User: I have a 124-residue nanobody designed against a GIY-YIG domain-containing protein from Bifidobacterium. How does it sit on the target?

Target, possibly one domain of the protein: MTISFPRIIFPLELFGHYRENDKASWKNTLSRQQGVYVITNTDNGKLYVGSATGRNGIYQRWQDYIRDGHGNDTGLIAIVKQHGLEYVQAHFRYTLLEHYDFTVPKDVVLARESYWKETLDTRKHGYNGN

Starting nanobody: QVQLQESGGGLVQAGGSLRLSCAASGRTSSTKVMGWFRQAPGKEREFVATVLRKISSIVYADFVKGRFTLSRDNAKNMVYLQMNSLKPEDTAVYYCGASLSYANFVAPSSYNYWGQGTQVTVSS

The predicted pose of the binder on its target:
């Protein structure tokens, strides 16, 4: 039996606020972790699975989403171009699925990203084109 | 394969509270999404709140956040909707739904199983 880690849902709005009020603890934690996460569009029920494997961890990756709405992900760029940044800010929610320290090889994290894309069917019914 | 039965509806004054229950039976382990929709007379069934079971994520429609809370009791195969600060606009038949897919979980057409509904009436 796999015990699930606590799933933290950070609405884009809440994530920014939470960061400011508990900044040192959460920034340090999220900057030191790789992870796999899901973005939920609450307007239409579509999902996007992504991962953060860069050296500044989950924190930097989610900062990218906060800044431009899409983090340069092709499927999300189209949404921002069609509906604007304000739409993404209102409707996107971010859920951390798995997290790892940086001793875990990047390939392991990417394999978990693929597992969640399949499990949540985001290639067919979400924003993960591939 | 999955049967859903709602309860807990009724008449309540504006500002009041109700707790809706949905009992699930049958092959409940096959469902990926479970949640609540509502339908007022002459309107389409609309998304209220749902849980994505594999990730235990709960999603609320924008209009009900802060007032409604969805929760689960997995041992009893129950899903609950605690509704607080009720308004006359919340008057509707509330349906429990379950889906075998994560696709478009805010759309009623994506749900495979429905209960028969429970009436919620909020008087001013």

Advisor: It binds through CDR2 and CDR3 in the model, with residues numbered sequentially rather than by an antibody scheme. In CDR2, K54 lies against target W116 and T119, and V59 against target T42. I55 touches target R7, L97 and W116, and its backbone hydrogen-bonds to R7. In CDR3, Y102 meets target L120, A103 meets target H125, F105 covers target T40, G45 and L47, and V106 rests on target N44 and G45.

All structures and outcomes here are computed predictions, untested by experiment. Each trial is compared with the parent sequence, the best design so far.

User: What does K54L/N104E/S110N do to binding?

Advisor: It greatly strengthens predicted binding and becomes the parent sequence. L54 keeps the contact with target W116, a good partner for leucine, but lets go of T119. N104 only grazed the target, whereas E104 settles against target K46, an opposite charge. Position 110 makes no lasting contact either way. F105 loses target L47, and V106 loses target G45. Hydrophobic packing and charge pairing may both help, but their shares cannot be separated.

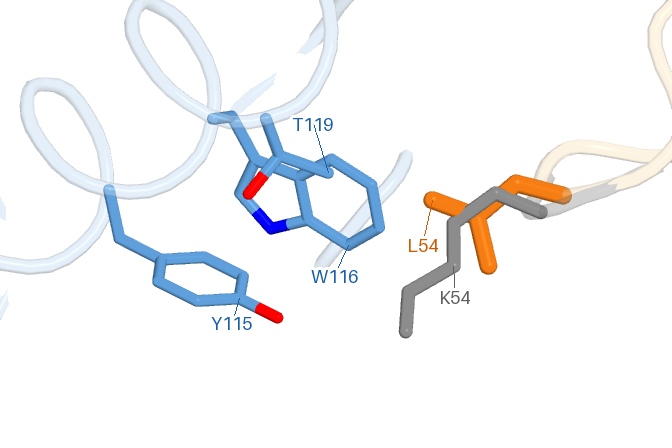
K54L near target Y115, W116 and T119, with the old side chain gray, the new one orange and target residues blue. The close-ups each come from a single predicted structure, whose polar contacts are dashed; some don't hold up in repeat predictions, and the text doesn't count them.

User: Which way does S56E/Y102H/E104P shift affinity?

Advisor: Sharply downward, by prediction, and no reliable pose emerges. In the parent sequence, S56 brushes target R7, Y102 lies on target L47 and L120, and E104 meets target K46. Histidine offers less hydrophobic surface, while proline removes the charge and constrains the loop; either could contribute.

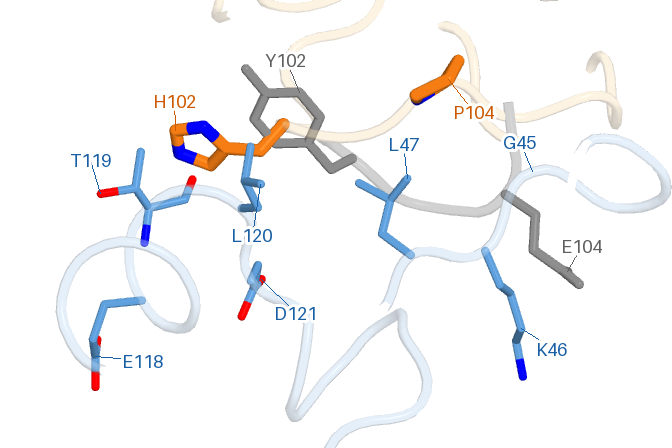
Y102H/E104P overlaid on the parent pose, near target K46, L47 and L120.

User: Does N112D compromise binding relative to the parent sequence?

Advisor: No, it is predicted to match it, so N112 stays. Neither side chain engages the target steadily, which probably explains why the added charge matters little.

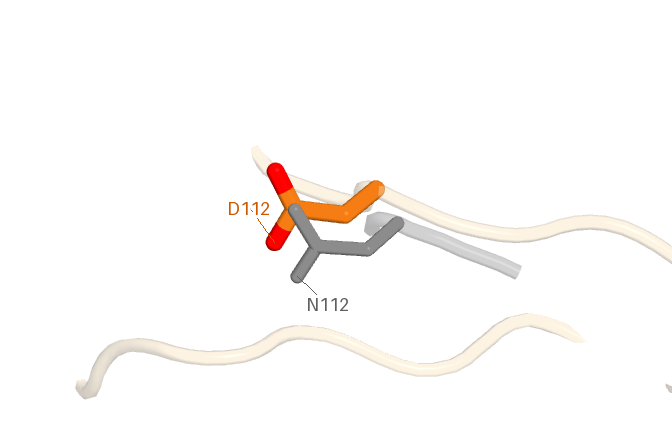
N112D, with no target residue close enough to draw.

User: Is S57Y/Y102W/A103V bad news for binding?

Advisor: Yes, very bad news in the prediction, with no dependable placement on the target. Beforehand, S57 skims target R7, I9, T40 and T95, Y102 covers target L47 and L120, and A103 meets target H125. Every replacement is larger, so crowding is plausible, though no single one can be blamed.

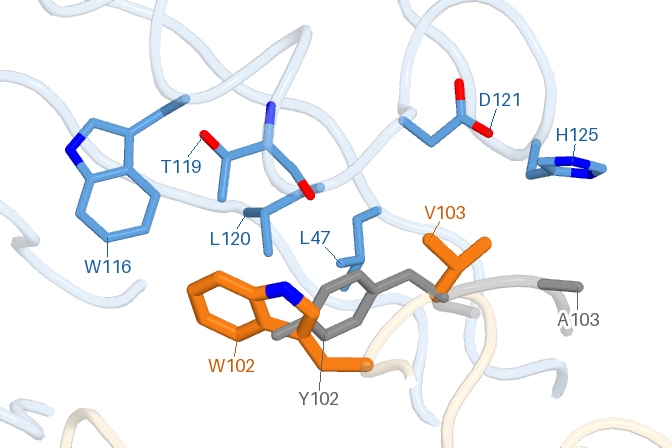
Y102W/A103V near target L47, L120 and H125.

User: After R53L, does the nanobody attach better?

Advisor: Yes, it is predicted to attach better, and L53 joins the parent sequence. Neither arginine nor leucine holds a steady target contact here, so the contacts leave this gain unexplained.

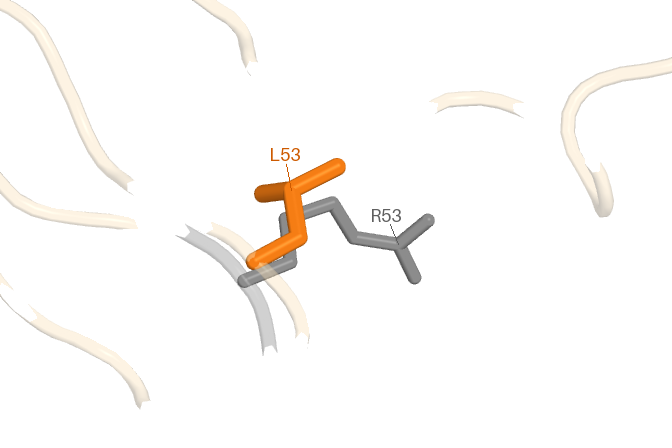
R53L, with no target residue within drawing range.

User: What does S56E/S57H/S101G do?

Advisor: It greatly weakens predicted binding. E56 gives up a faint contact with target I9, and G101 one with target H125. H57 goes beyond serine's light touch, packing against target T95 and hydrogen-bonding to it and T40. Those bonds do not rescue the combination; the new charge or glycine's flexibility might cost more than they offer.

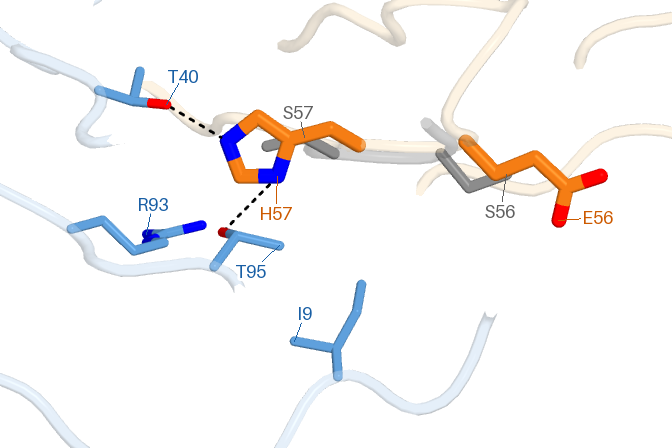
S56E/S57H near target I9, T40, R93 and T95.

User: Predict how I55T shifts affinity.

Advisor: Affinity likely drops steeply, and the model finds no convincing pose. I55 sits against target L97 and W116, a hydrophobic patch that the smaller, polar threonine probably serves poorly.

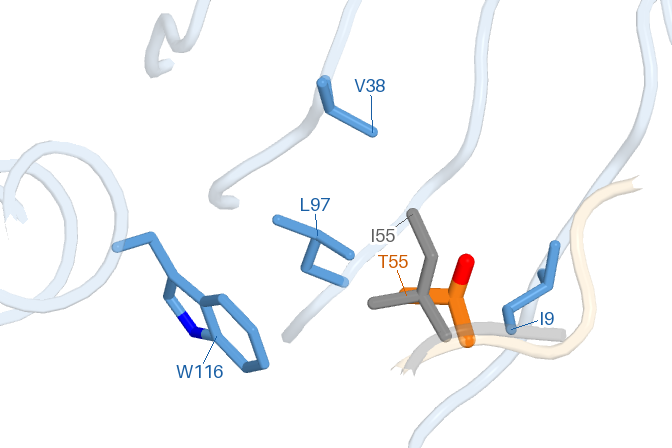
I55T overlaid on the parent pose, near target I9, V38, L97 and W116.

User: Does F105Y compromise binding?

Advisor: Yes, severely, according to the prediction. F105 lies on target T40 and G45. Y105 keeps G45 and hydrogen-bonds to its backbone, but leaves T40, and the pose shifts. E104 loses target K46, and V106 loses target D43 and N44. Accommodating the hydroxyl seems to pull the neighboring CDR3 residues out of place.

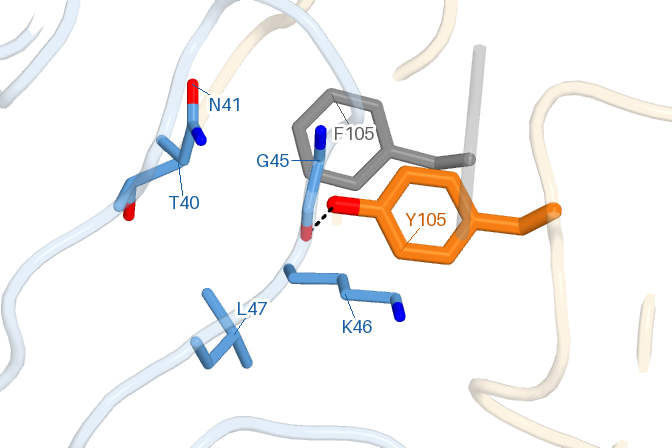
F105Y near target T40, G45 and K46.

User: Is V59R/Y102L/F105W bad news?

Advisor: Yes, predicted binding is far poorer, with no trustworthy pose. Three contacting residues change together: V59 on target T42, Y102 on target L120, and F105 on target T40 and G45. The added charge, the lost ring or the larger ring could each be responsible.

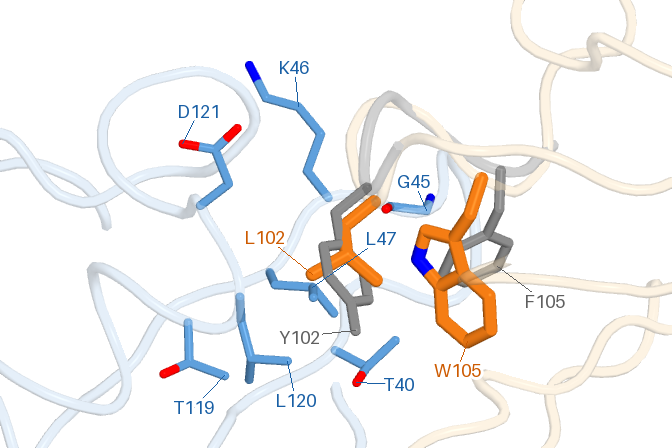
Y102L/F105W overlaid on the parent pose, near target T40, G45 and L120.

User: Does the nanobody attach better after S57L?

Advisor: Yes, modelled attachment improves, and L57 is carried forward. Serine only skims target T40, R93 and T95, while leucine packs against T95. It probably reaches nonpolar surface on that strand that serine is too short to cover.

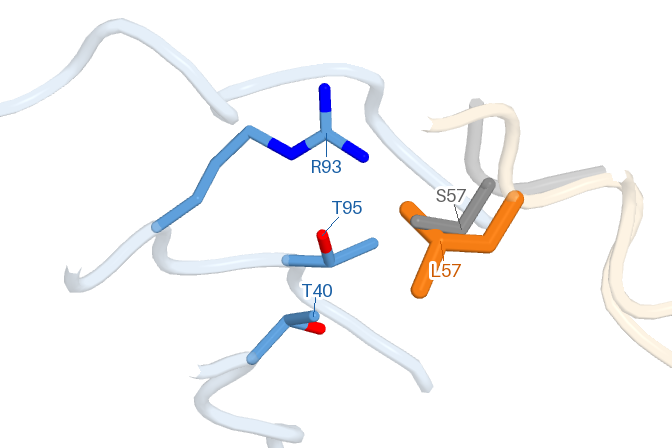
S57L near target T40, R93 and T95.

User: What does S101N do to binding?

Advisor: Nothing notable; predicted binding holds steady, and S101 stays. Asparagine turns a glancing contact with target H125 into firmer packing, apparently to little benefit.

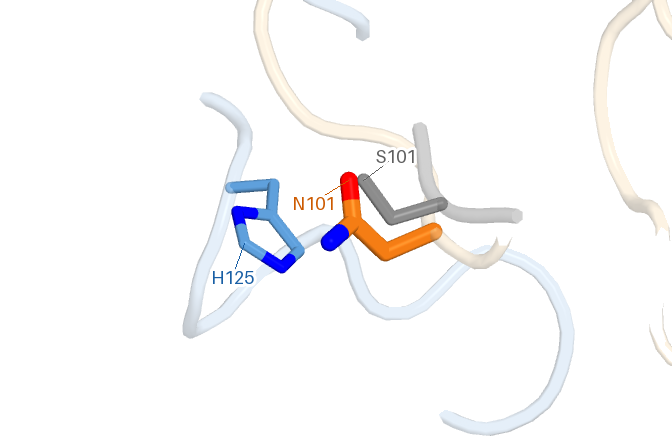
S101N beside target H125.

User: In which direction does A103Y move affinity?

Advisor: Downward; affinity likely falls. Tyrosine meets target H125 just as alanine does. F105 picks up target L47, but E104 loses target N44, suggesting that the bulky ring nudges the loop without finding a new partner.

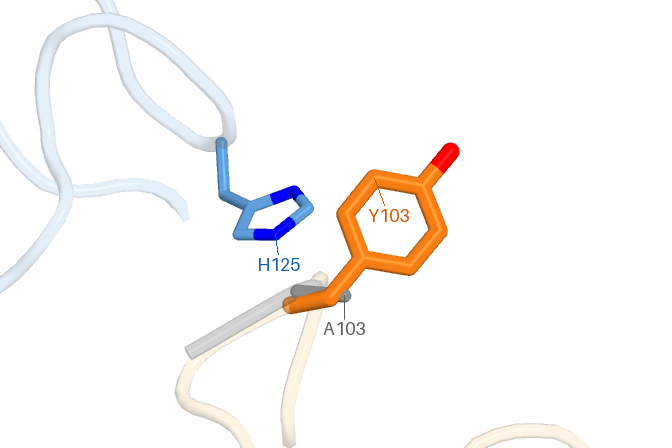
A103Y beside target H125.

User: Does S101R/Y102H/A103D compromise binding?

Advisor: Yes, the predicted loss is large. R101 still only brushes target H125, H102 still meets target L120, and D103 adds target L47 to the H125 contact. E104 gains a backbone-to-backbone hydrogen bond with target G45 but loses N44, and L57 comes off target T95. Placing more polar side chains against the target's leucines may be costly, though no substitution is isolated.

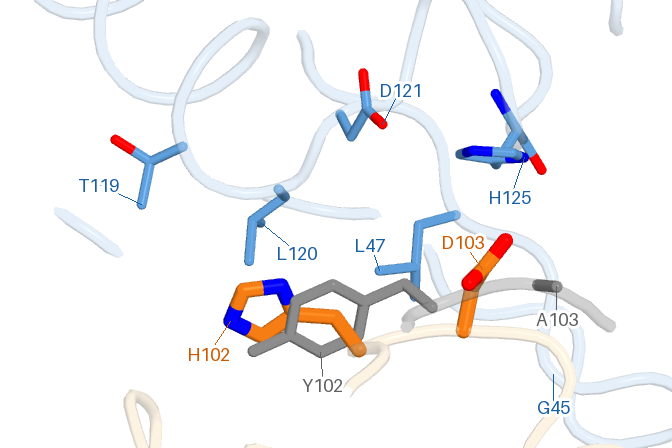
Y102H/A103D near target L47, L120 and H125.

User: Is V106L bad news for binding?

Advisor: No, neither good nor bad in the prediction, so V106 remains. Valine touches target N44, while leucine spreads across target T42, D43, N44 and G45. However, E104 loses N44, and F105 trades target T40 for L47, so gains and losses may cancel.

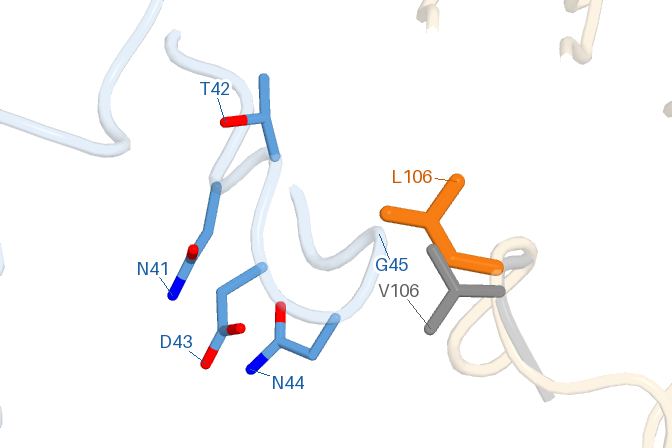
V106L near target T42, D43, N44 and G45.

User: After V106T, does it attach better?

Advisor: No, predicted attachment is about as before, and the parent sequence stands. Threonine keeps the packing on target N44 and adds hydrogen bonds to the backbone of D43 and N44. These may merely replace bonds to water.

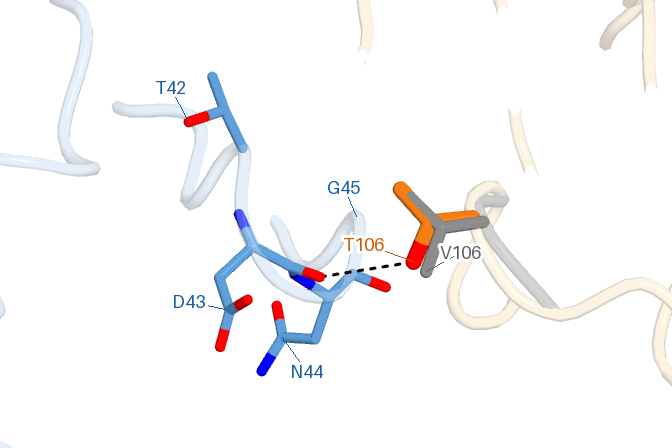
V106T near target D43 and N44.

User: What does I55T do now that L57 is present?

Advisor: It again weakens predicted binding greatly. This time there is a pose, with threonine touching target L97 and W116 as isoleucine does. Reaching the patch is apparently not enough; the side chain's size and hydrophobicity seem to matter.

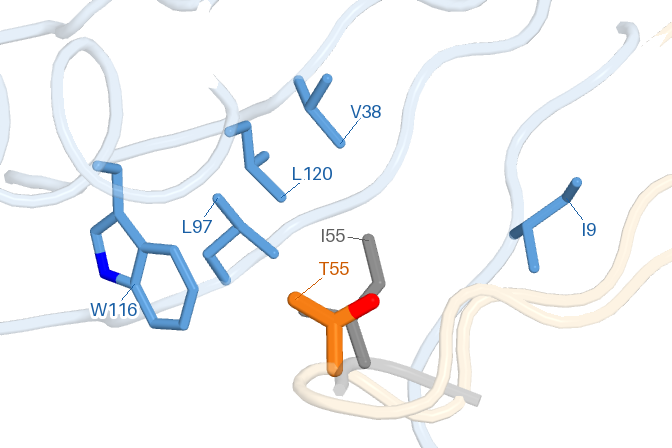
I55T near target L97, W116 and L120.

User: Which way does L52F/L54Y/F105M shift affinity?

Advisor: Affinity likely falls a long way. F52 retains leucine's contact with target L47. Y54 keeps target W116, adds T119 and hydrogen-bonds to Y115, while I55 gains target L120. M105 forms a backbone-to-backbone hydrogen bond with target N44 but lacks phenylalanine's packing on T40 and G45. That loss is a plausible cause, although the larger CDR2 residues could also contribute.

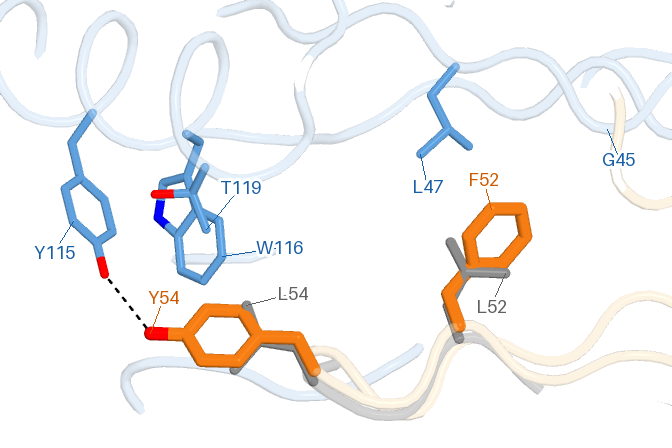
L52F/L54Y near target L47, Y115, W116 and T119.

User: Does L57W compromise binding relative to the parent sequence?

Advisor: Yes, heavily in the model. Tryptophan keeps target T95, adds packing on R93 and hydrogen-bonds to T40, while F105 gains target L47. The contacts do not explain the drop, though the rigid double ring may fit less comfortably than leucine.

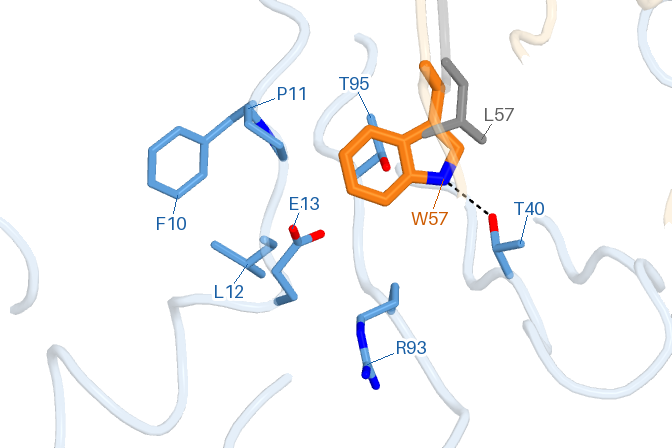
L57W near target T40, R93 and T95.

User: Which design is best overall?

Advisor: The one carrying R53L/K54L/S57L/N104E/S110N. It is predicted to bind far better than the starting nanobody, with a confidently modelled interface.

Final sequence: QVQLQESGGGLVQAGGSLRLSCAASGRTSSTKVMGWFRQAPGKEREFVATVLLLISLIVYADFVKGRFTLSRDNAKNMVYLQMNSLKPEDTAVYYCGASLSYAEFVAPSNYNYWGQGTQVTVSS

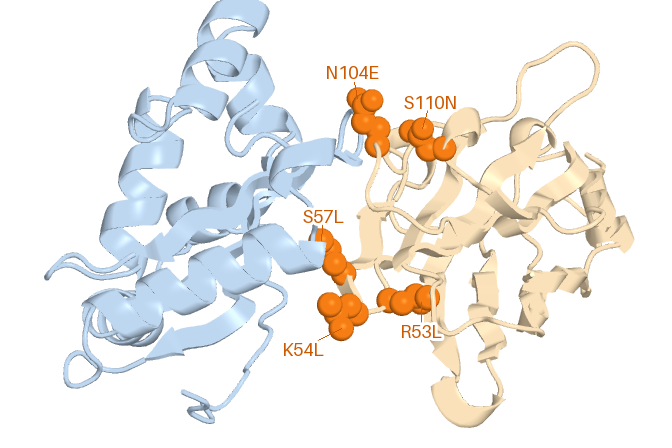
The final complex, with the target pale blue, the nanobody pale orange and side chains that differ from the start as orange spheres.

User: What does this target want from a binder?

Advisor: The predictions favor medium-sized aliphatic side chains in CDR2: L52 on target L47, L54 on target W116, I55 on target L97 and W116, L57 on target T95, and V59 on target T42. The backbone of I58 adds a hydrogen bond to target R93. The evidence is clearest at 55 and 57, which were changed alone. Leucine is also favored at 53, without steady contact.

In CDR3, they favor a small residue at 103 beside target H125 and phenylalanine at 105 over target T40 and G45. Y102 on target L120 and an acidic E104 by target K46 and N44 also look worth keeping, although both were changed only in combinations. Position 106 tolerates valine, leucine or threonine, and 101 and 112 each accept a modest polar swap.

The predictions argue against threonine at 55, tryptophan at 57, and tyrosine at 103 or 105. They also warn against choosing a substitution just for extra contacts or hydrogen bonds, which here often accompany unchanged or weaker modelled binding.